A nanobody against a cupin domain protein

The surface covered by the starting nanobody had two parts: a proline-rich loop with flanking phenylalanines, and a neighbouring pocket lined by strands and holding both hydrophobic and acidic side chains. It belonged to a cupin domain-containing protein from a Deltaproteobacteria bacterium.

Target sequence: MVKYLVEQEVKGDVFPEPFARTIKHLASPQTLGTQKIWLGIDEIQPHNSSNGHAHGGQEEVFFFLSGQGQVKLNEEEIEVGPGYCVFCPMGSFHQVINPGETILRFVAVVSPPFTPEGFGSSHGKTRKG

Starting nanobody: DVQLVESGGGLVQAGGSLGLSCAASGTISRVTVKGWYRQAPGKQREMVATSNRGGKTYYADSAKGRFTISRDNAKNTVYLQMNSLKPEDTAVYYCNYVLLVNTYHLIRYWGQGTQVTVSS

Computed backbone of the complex, before any changes:
């Protein structure tokens, strides 16, 4: 049978300031059972951002749905809004910044997907293996 | 493993002050946000104050101006100074540490809580 989720029914994980956003995990090994792809929705609150980070072995793509914001990619920064598609190559530093007064909402796609240790659990640490 | 242990709770009269502390046992590299939450009987747990690694602080409207969060990184401890306490501040207060695992994943660690009771 077809495996699916309805985004509106996904609660999402809420991050604290200054990274206040809701992350909805839609397609992943732990949700829909994808093997090569992670896909989620990121909703960044006004005056918040993603934590800046570089993914050594992963590519990332953003596709913006609503709001206005900025993407910092290495030494460059571009303004983004609905319909923008931004590619972050492996090893790049990237951060999505919402300097505005409305929620910045976008799809994020990462390949390969994240290692399934530790996320969403408060009862134990997983170790790298 | 990480365990968070709150202390400093108790009974205090309205208008009084109380200081809470939270000590972490175990290794806590990469903790990004430390904070205090509270839960009154029959209500949902709510944020009171948070402090990020860079020292910036955030407060709920109900706490702003009366409560102060601070941290001692050498002792791996976070504090909440509560002044001008009101009966509606009565709750169990929880320490919370957030570890950002990657851009889209986090781990939250919670203490067992400490009771604060404010009598009129």

The binder's V33, Y58 and V98 lay against the target's P16 to P18 stretch, while CDR3 placed L100 by the target's F15 and F19 and Y104 in the pocket. Numbering is sequential along each chain, not an antibody scheme, and mutations always refer to the binder. All structures and effects on binding were inferred from computational predictions, not measured.

The first design combined Y58A, T103S, H105F and L106R, and was predicted to be very unfavorable for binding. Y58 had touched the target's E17 and P18, T103 had made a backbone hydrogen bond to its R21, H105 had met its H25, F114 and F119, and L106 its F15. Putting a charge beside F15 may have hurt, but no reliable pose emerged to test that.

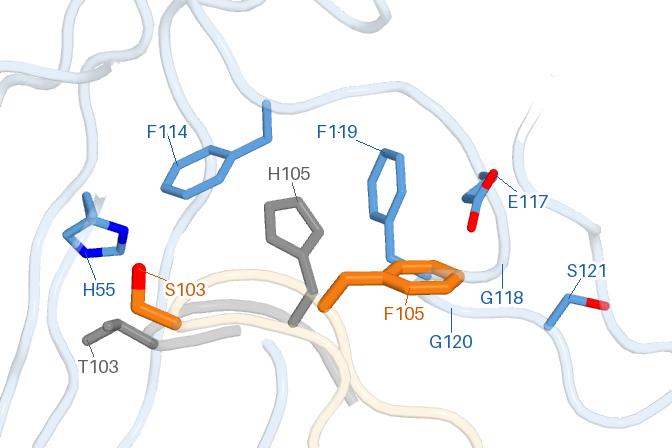
H105F and T103S near the target's H55, F114 and F119, with the variant laid onto the earlier pose, old side chains gray, new ones orange and target residues blue. Here and below, any dashes link polar atoms that lie close in one sampled model; the text follows the consensus of the predictions, so the two can differ.

With Y58P, V98P, T103A and L106V, the binder was expected to engage the target far less readily. The model could not place it with confidence. Prolines remove backbone hydrogen bond donors, and may have disturbed the strands presenting Y58 and V98 to the target's loop, although no mutation was isolated.

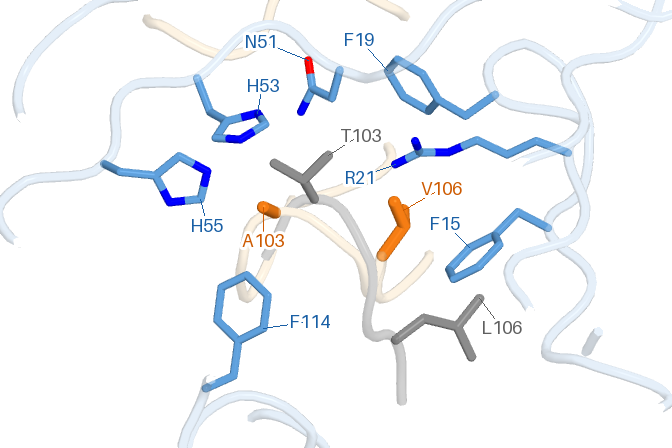
T103A and L106V among the target's F15, F19, R21 and F114.

For T32N with Y58A, predicted affinity was compromised. T32 had only grazed the target's F19, and asparagine made no lasting contact. A58 still reached the target's E17 but not P18, while the binder's H105 traded F119 for P116. Losing an aromatic ring against proline was a plausible cost in this setting.

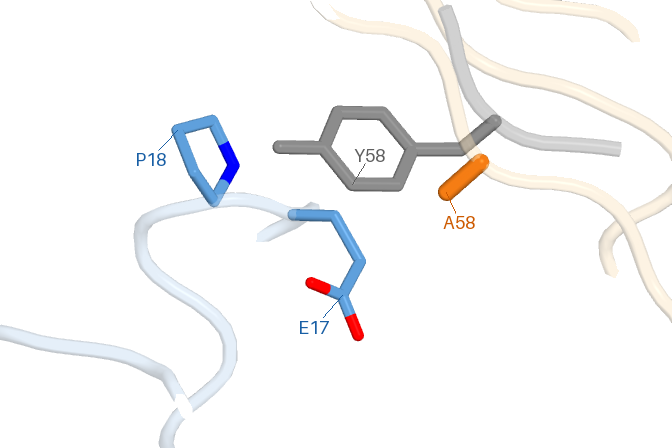
Y58A beside the target's E17 and P18.

The N52T, H105F and R108S variant seemed, in the model, to bind more strongly than the starting design, and became the running best. T52 rested on the target's P18, which asparagine had hardly reached. F105 kept only the target's H25, and S108 gave up arginine's hydrogen bond to the V14 backbone. The pose shifted: Y58 left the target's E17, but M47 now touched it, T50 hydrogen bonded to its backbone, and V33 reached F19. A closer fit around the target's loop probably outweighed the losses.

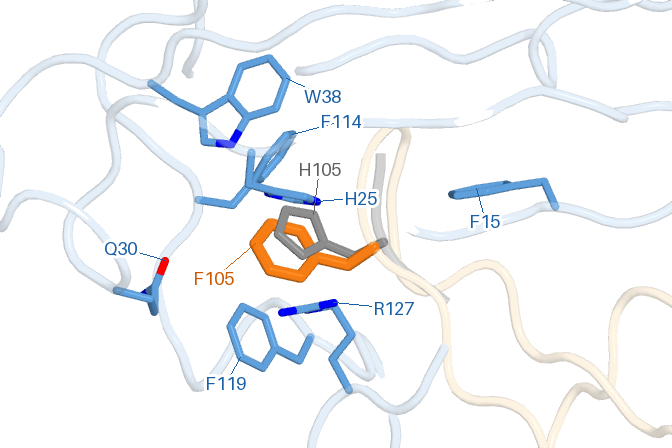
H105F with the target's H25, F114 and F119.

Adding V31D and F105I was predicted to be favorable, and this design became the running best. Position 31 had no stable contact with either side chain. Position 105 moved from the target's H25 to F119, suggesting that a compact, branched hydrocarbon suited that aromatic surface, though an indirect contribution from the aspartate could not be excluded.

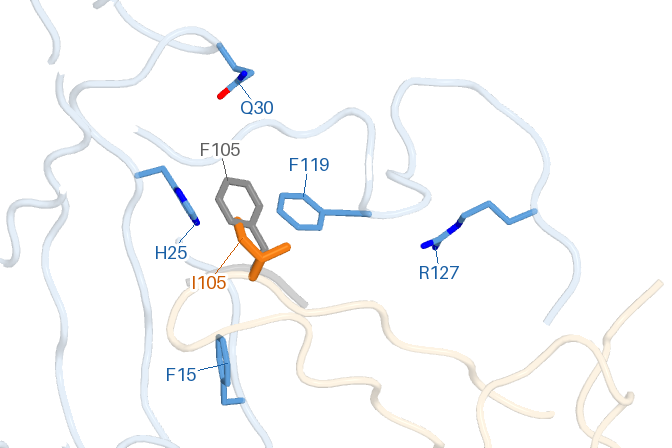
F105I near the target's H25 and F119.

With Y104F and Y109H, the modelled binder associated less readily. Y104 had sat among the target's I23, W38, A108, V110 and F114, hydrogen bonding to E60 and, through the backbone, to H25. Phenylalanine kept that hydrophobic packing and the backbone bond, and touched D42 and F62, but lost E60. Position 109 had no steady contact before or after, so the missing hydroxyl was the likelier cause: it had given a carboxylate in the pocket a partner.

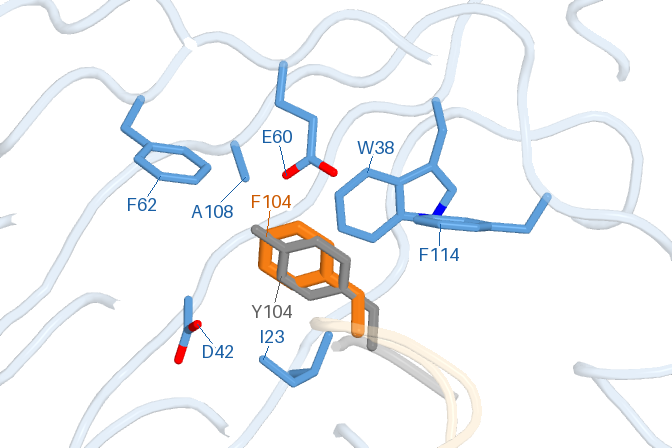
Y104F among the target's I23, W38, E60 and F114.

I28P with L106V lowered the computed affinity. Position 28 stayed clear of the target, and valine, like leucine, lay against the target's F15. The contacts did not explain the drop; shorter reach at 106 or an altered CDR1 backbone might have.

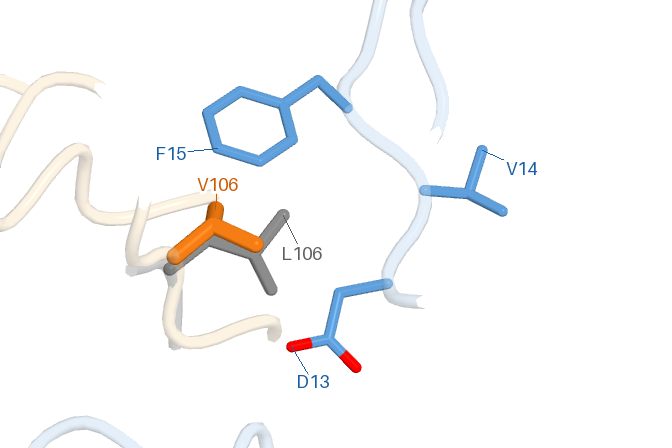
L106V beside the target's V14 and F15.

The Y58S, V101P and I105F variant appeared in the prediction to bind far less strongly than the running best. S58 touched the target's E17 instead of P18, P101 newly met F15 and N51, and F105 left F119 for H25 and F114 to P116. As the pose shifted, K56 and L106 gained the target's P18 and D13, but M47 lost E17, L100 lost F15 and N102 lost F114. The new contacts apparently made poor replacements.

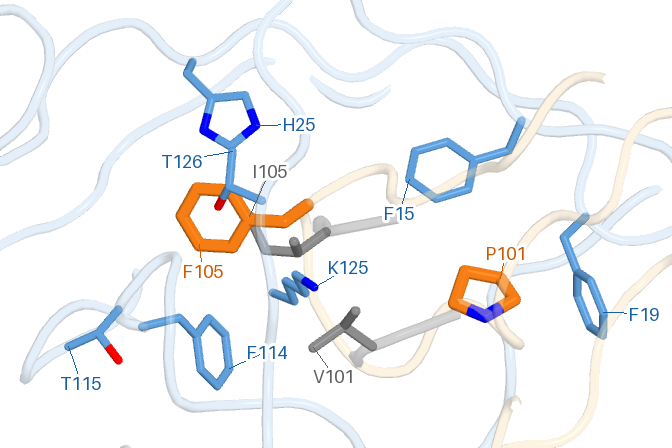
I105F and V101P with the target's F15, H25 and F114.

T103P with I105F was predicted to be unfavorable. P103 preserved the backbone bond to the target's R21 and added H53, H55 and F114, while F105 touched H25 and F114 as well as F119. The pose moved again. More contacts did not mean a better fit, perhaps because a stiffer, bulkier CDR3 sat less comfortably.

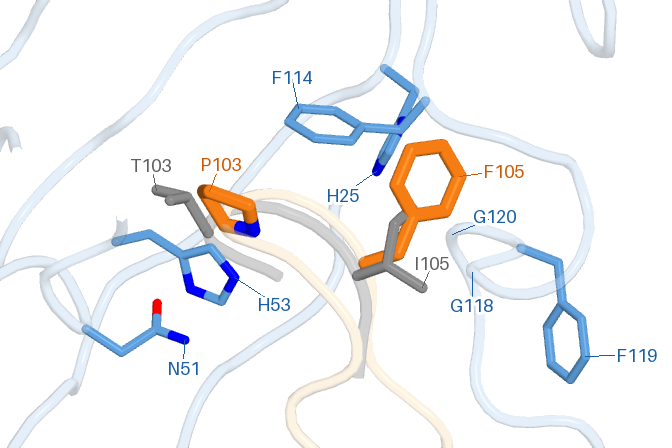
I105F and T103P near the target's H25, H53, F114 and F119.

Carrying Y58A, L100F, Y104F and I107D, the binder was expected to bind much less readily. No trustworthy pose was found. I107 had lacked a regular contact, but the other mutations removed the ring against the target's P18, enlarged the leucine fitted against F15, F19 and N51, and deleted the hydroxyl serving E60. Their individual costs could not be separated.

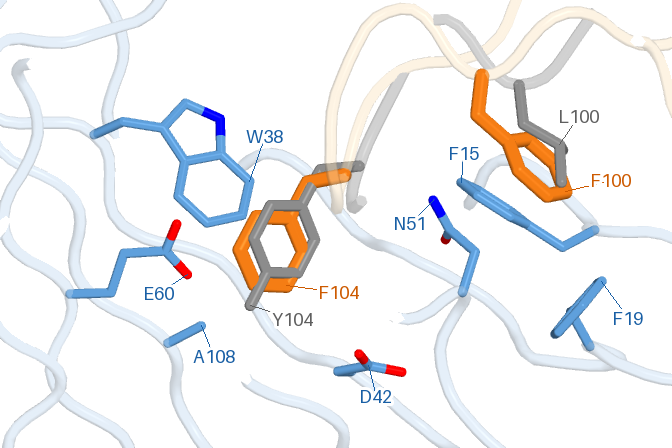
Y104F and L100F with the target's F15, F19, W38 and E60.

For T50Y with N102S, predicted affinity was severely compromised, and the binder's placement was uncertain. T50 had touched the target's E17 and hydrogen bonded to its backbone; N102 had made a backbone bond to N51 and leaned on F114. Tyrosine was probably too large for threonine's place, and serine may have fallen short of F114.

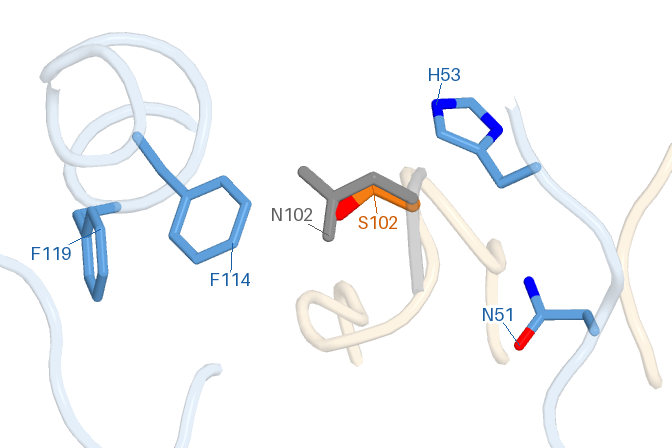
N102S near the target's N51, H53 and F114.

The G54E, Y58S and V101P variant seemed to bind less strongly than the running best in the model. Position 54 stayed out of contact, S58 exchanged the target's P18 for E17, and P101 met H53. In the shifted pose, K56 reached the target's P18 and N102 reached F15 and F19, but M47 lost E17 and L100 lost F15 and N51. Both designs with P101 had thus displaced L100, hinting that proline reshaped CDR3.

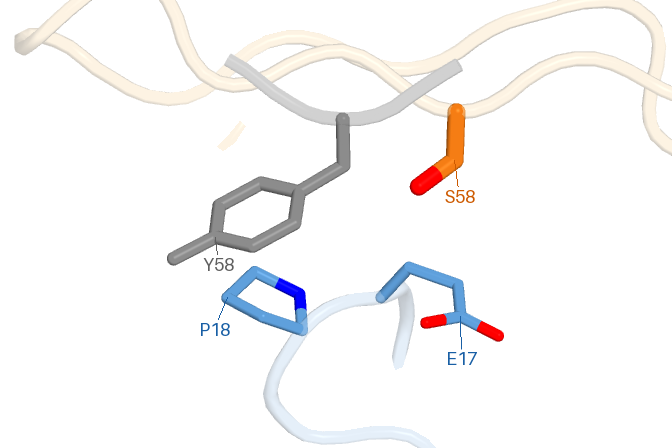
Y58S next to the target's E17 and P18.

I28R with T50I was predicted to be strongly unfavorable. R28 formed a salt bridge with the target's E117, where isoleucine had made no steady contact. I50, having no hydroxyl, lost the bond to the target's E17 backbone and touched P16 instead. M47, T52 and L100 also lost the target's E17, P18 and N51, respectively. The salt bridge apparently could not make up for a loosened grip on the loop.

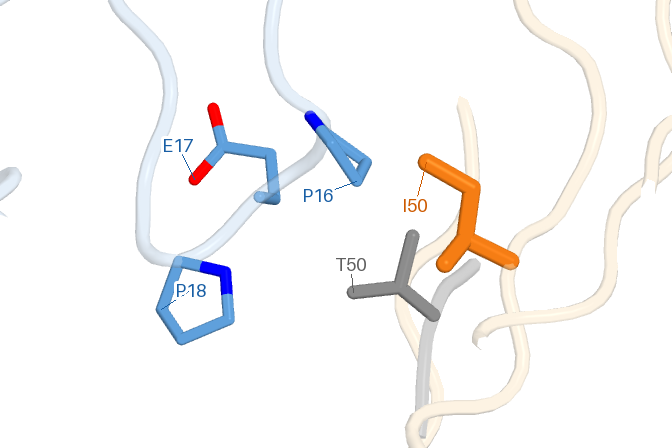
T50I beside the target's P16, E17 and P18.

With V101L, Y104L and I107T, the binder was computed to engage far less readily, and no convincing pose remained. Neither V101 nor I107 had held a steady contact, so suspicion fell on position 104, where leucine could neither fill the pocket like an aromatic ring nor hydrogen bond to the target's E60.

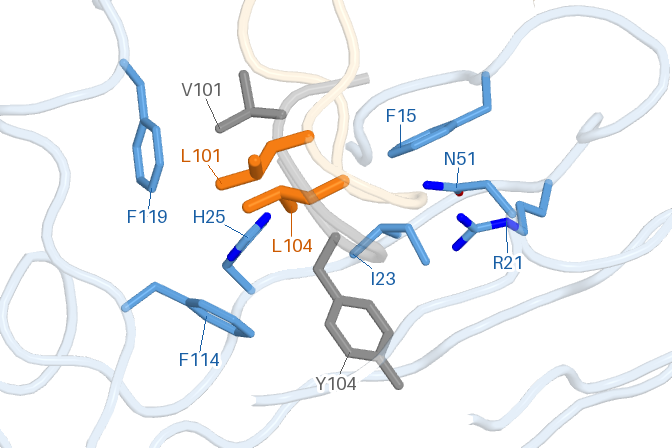
Y104L and V101L near the target's I23, H25 and F114, with the variant laid onto the earlier pose.

K34M, R53S, Y58S and L99E together improved the predicted affinity, giving a new running best. Positions 34, 53 and 99 had no stable target contact before or after. S58 only brushed the target's E17 and P18, while the binder's K56 took up P18. The contacts left the gain unexplained, but showed that Y58 was dispensable here, and suggested that Y58S alone had not caused the earlier setbacks.

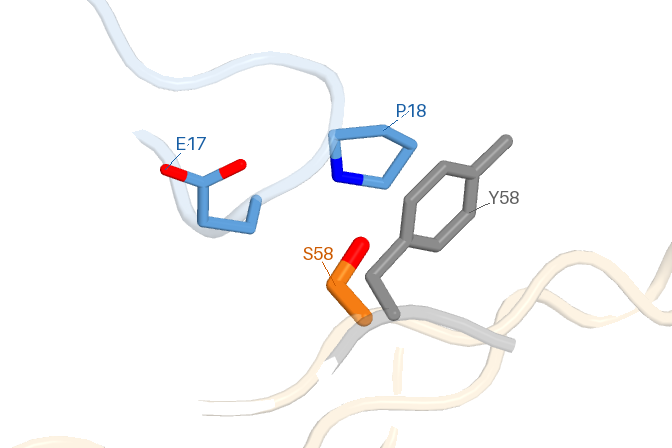
Y58S alongside the target's E17 and P18.

That design was the best overall, with a confidently modelled interface and predicted binding far better than at the start. It carried V31D, K34M, N52T, R53S, Y58S, L99E, H105I and R108S. Its D1 also formed a salt bridge with the target's R127, and its S108, Y109 and W110 lay along the target's C-terminal R127 and G129, partly through backbone hydrogen bonds.

Final nanobody: DVQLVESGGGLVQAGGSLGLSCAASGTISRDTVMGWYRQAPGKQREMVATSTSGGKTSYADSAKGRFTISRDNAKNTVYLQMNSLKPEDTAVYYCNYVELVNTYILISYWGQGTQVTVSS

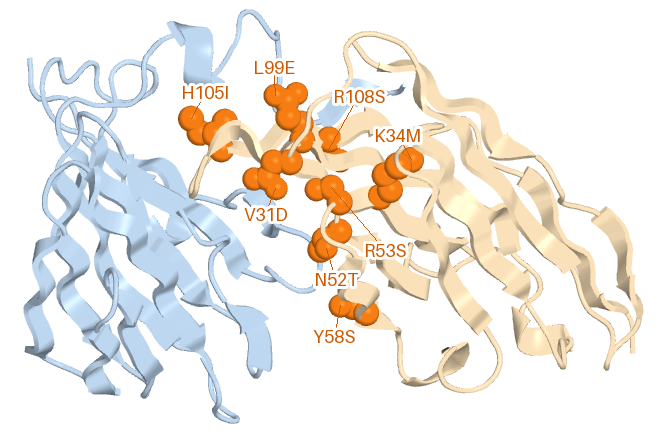
The final complex, with the target pale blue, the binder pale orange and side chains differing from the start as orange spheres.

For this target, the predictions favored a tyrosine at binder position 104, with its ring in the hydrophobic pocket and its hydroxyl on the target's E60. They favored aliphatic side chains against the target's phenylalanines: L100 on F15 and F19, L106 on F15, and I105 on F119. N102 and T103 supplied backbone bonds to the target's N51 and R21. Along the target's P16 to F19 loop, they favored small residues, with T50 bonding to the E17 backbone and T52 resting on P18, supported by V33, M47, V98 and K56; position 58 could be small in that company. Designs fared worse when they replaced T50 or Y104, put phenylalanine back at 105, or introduced prolines into CDR3, although each such change came with other mutations.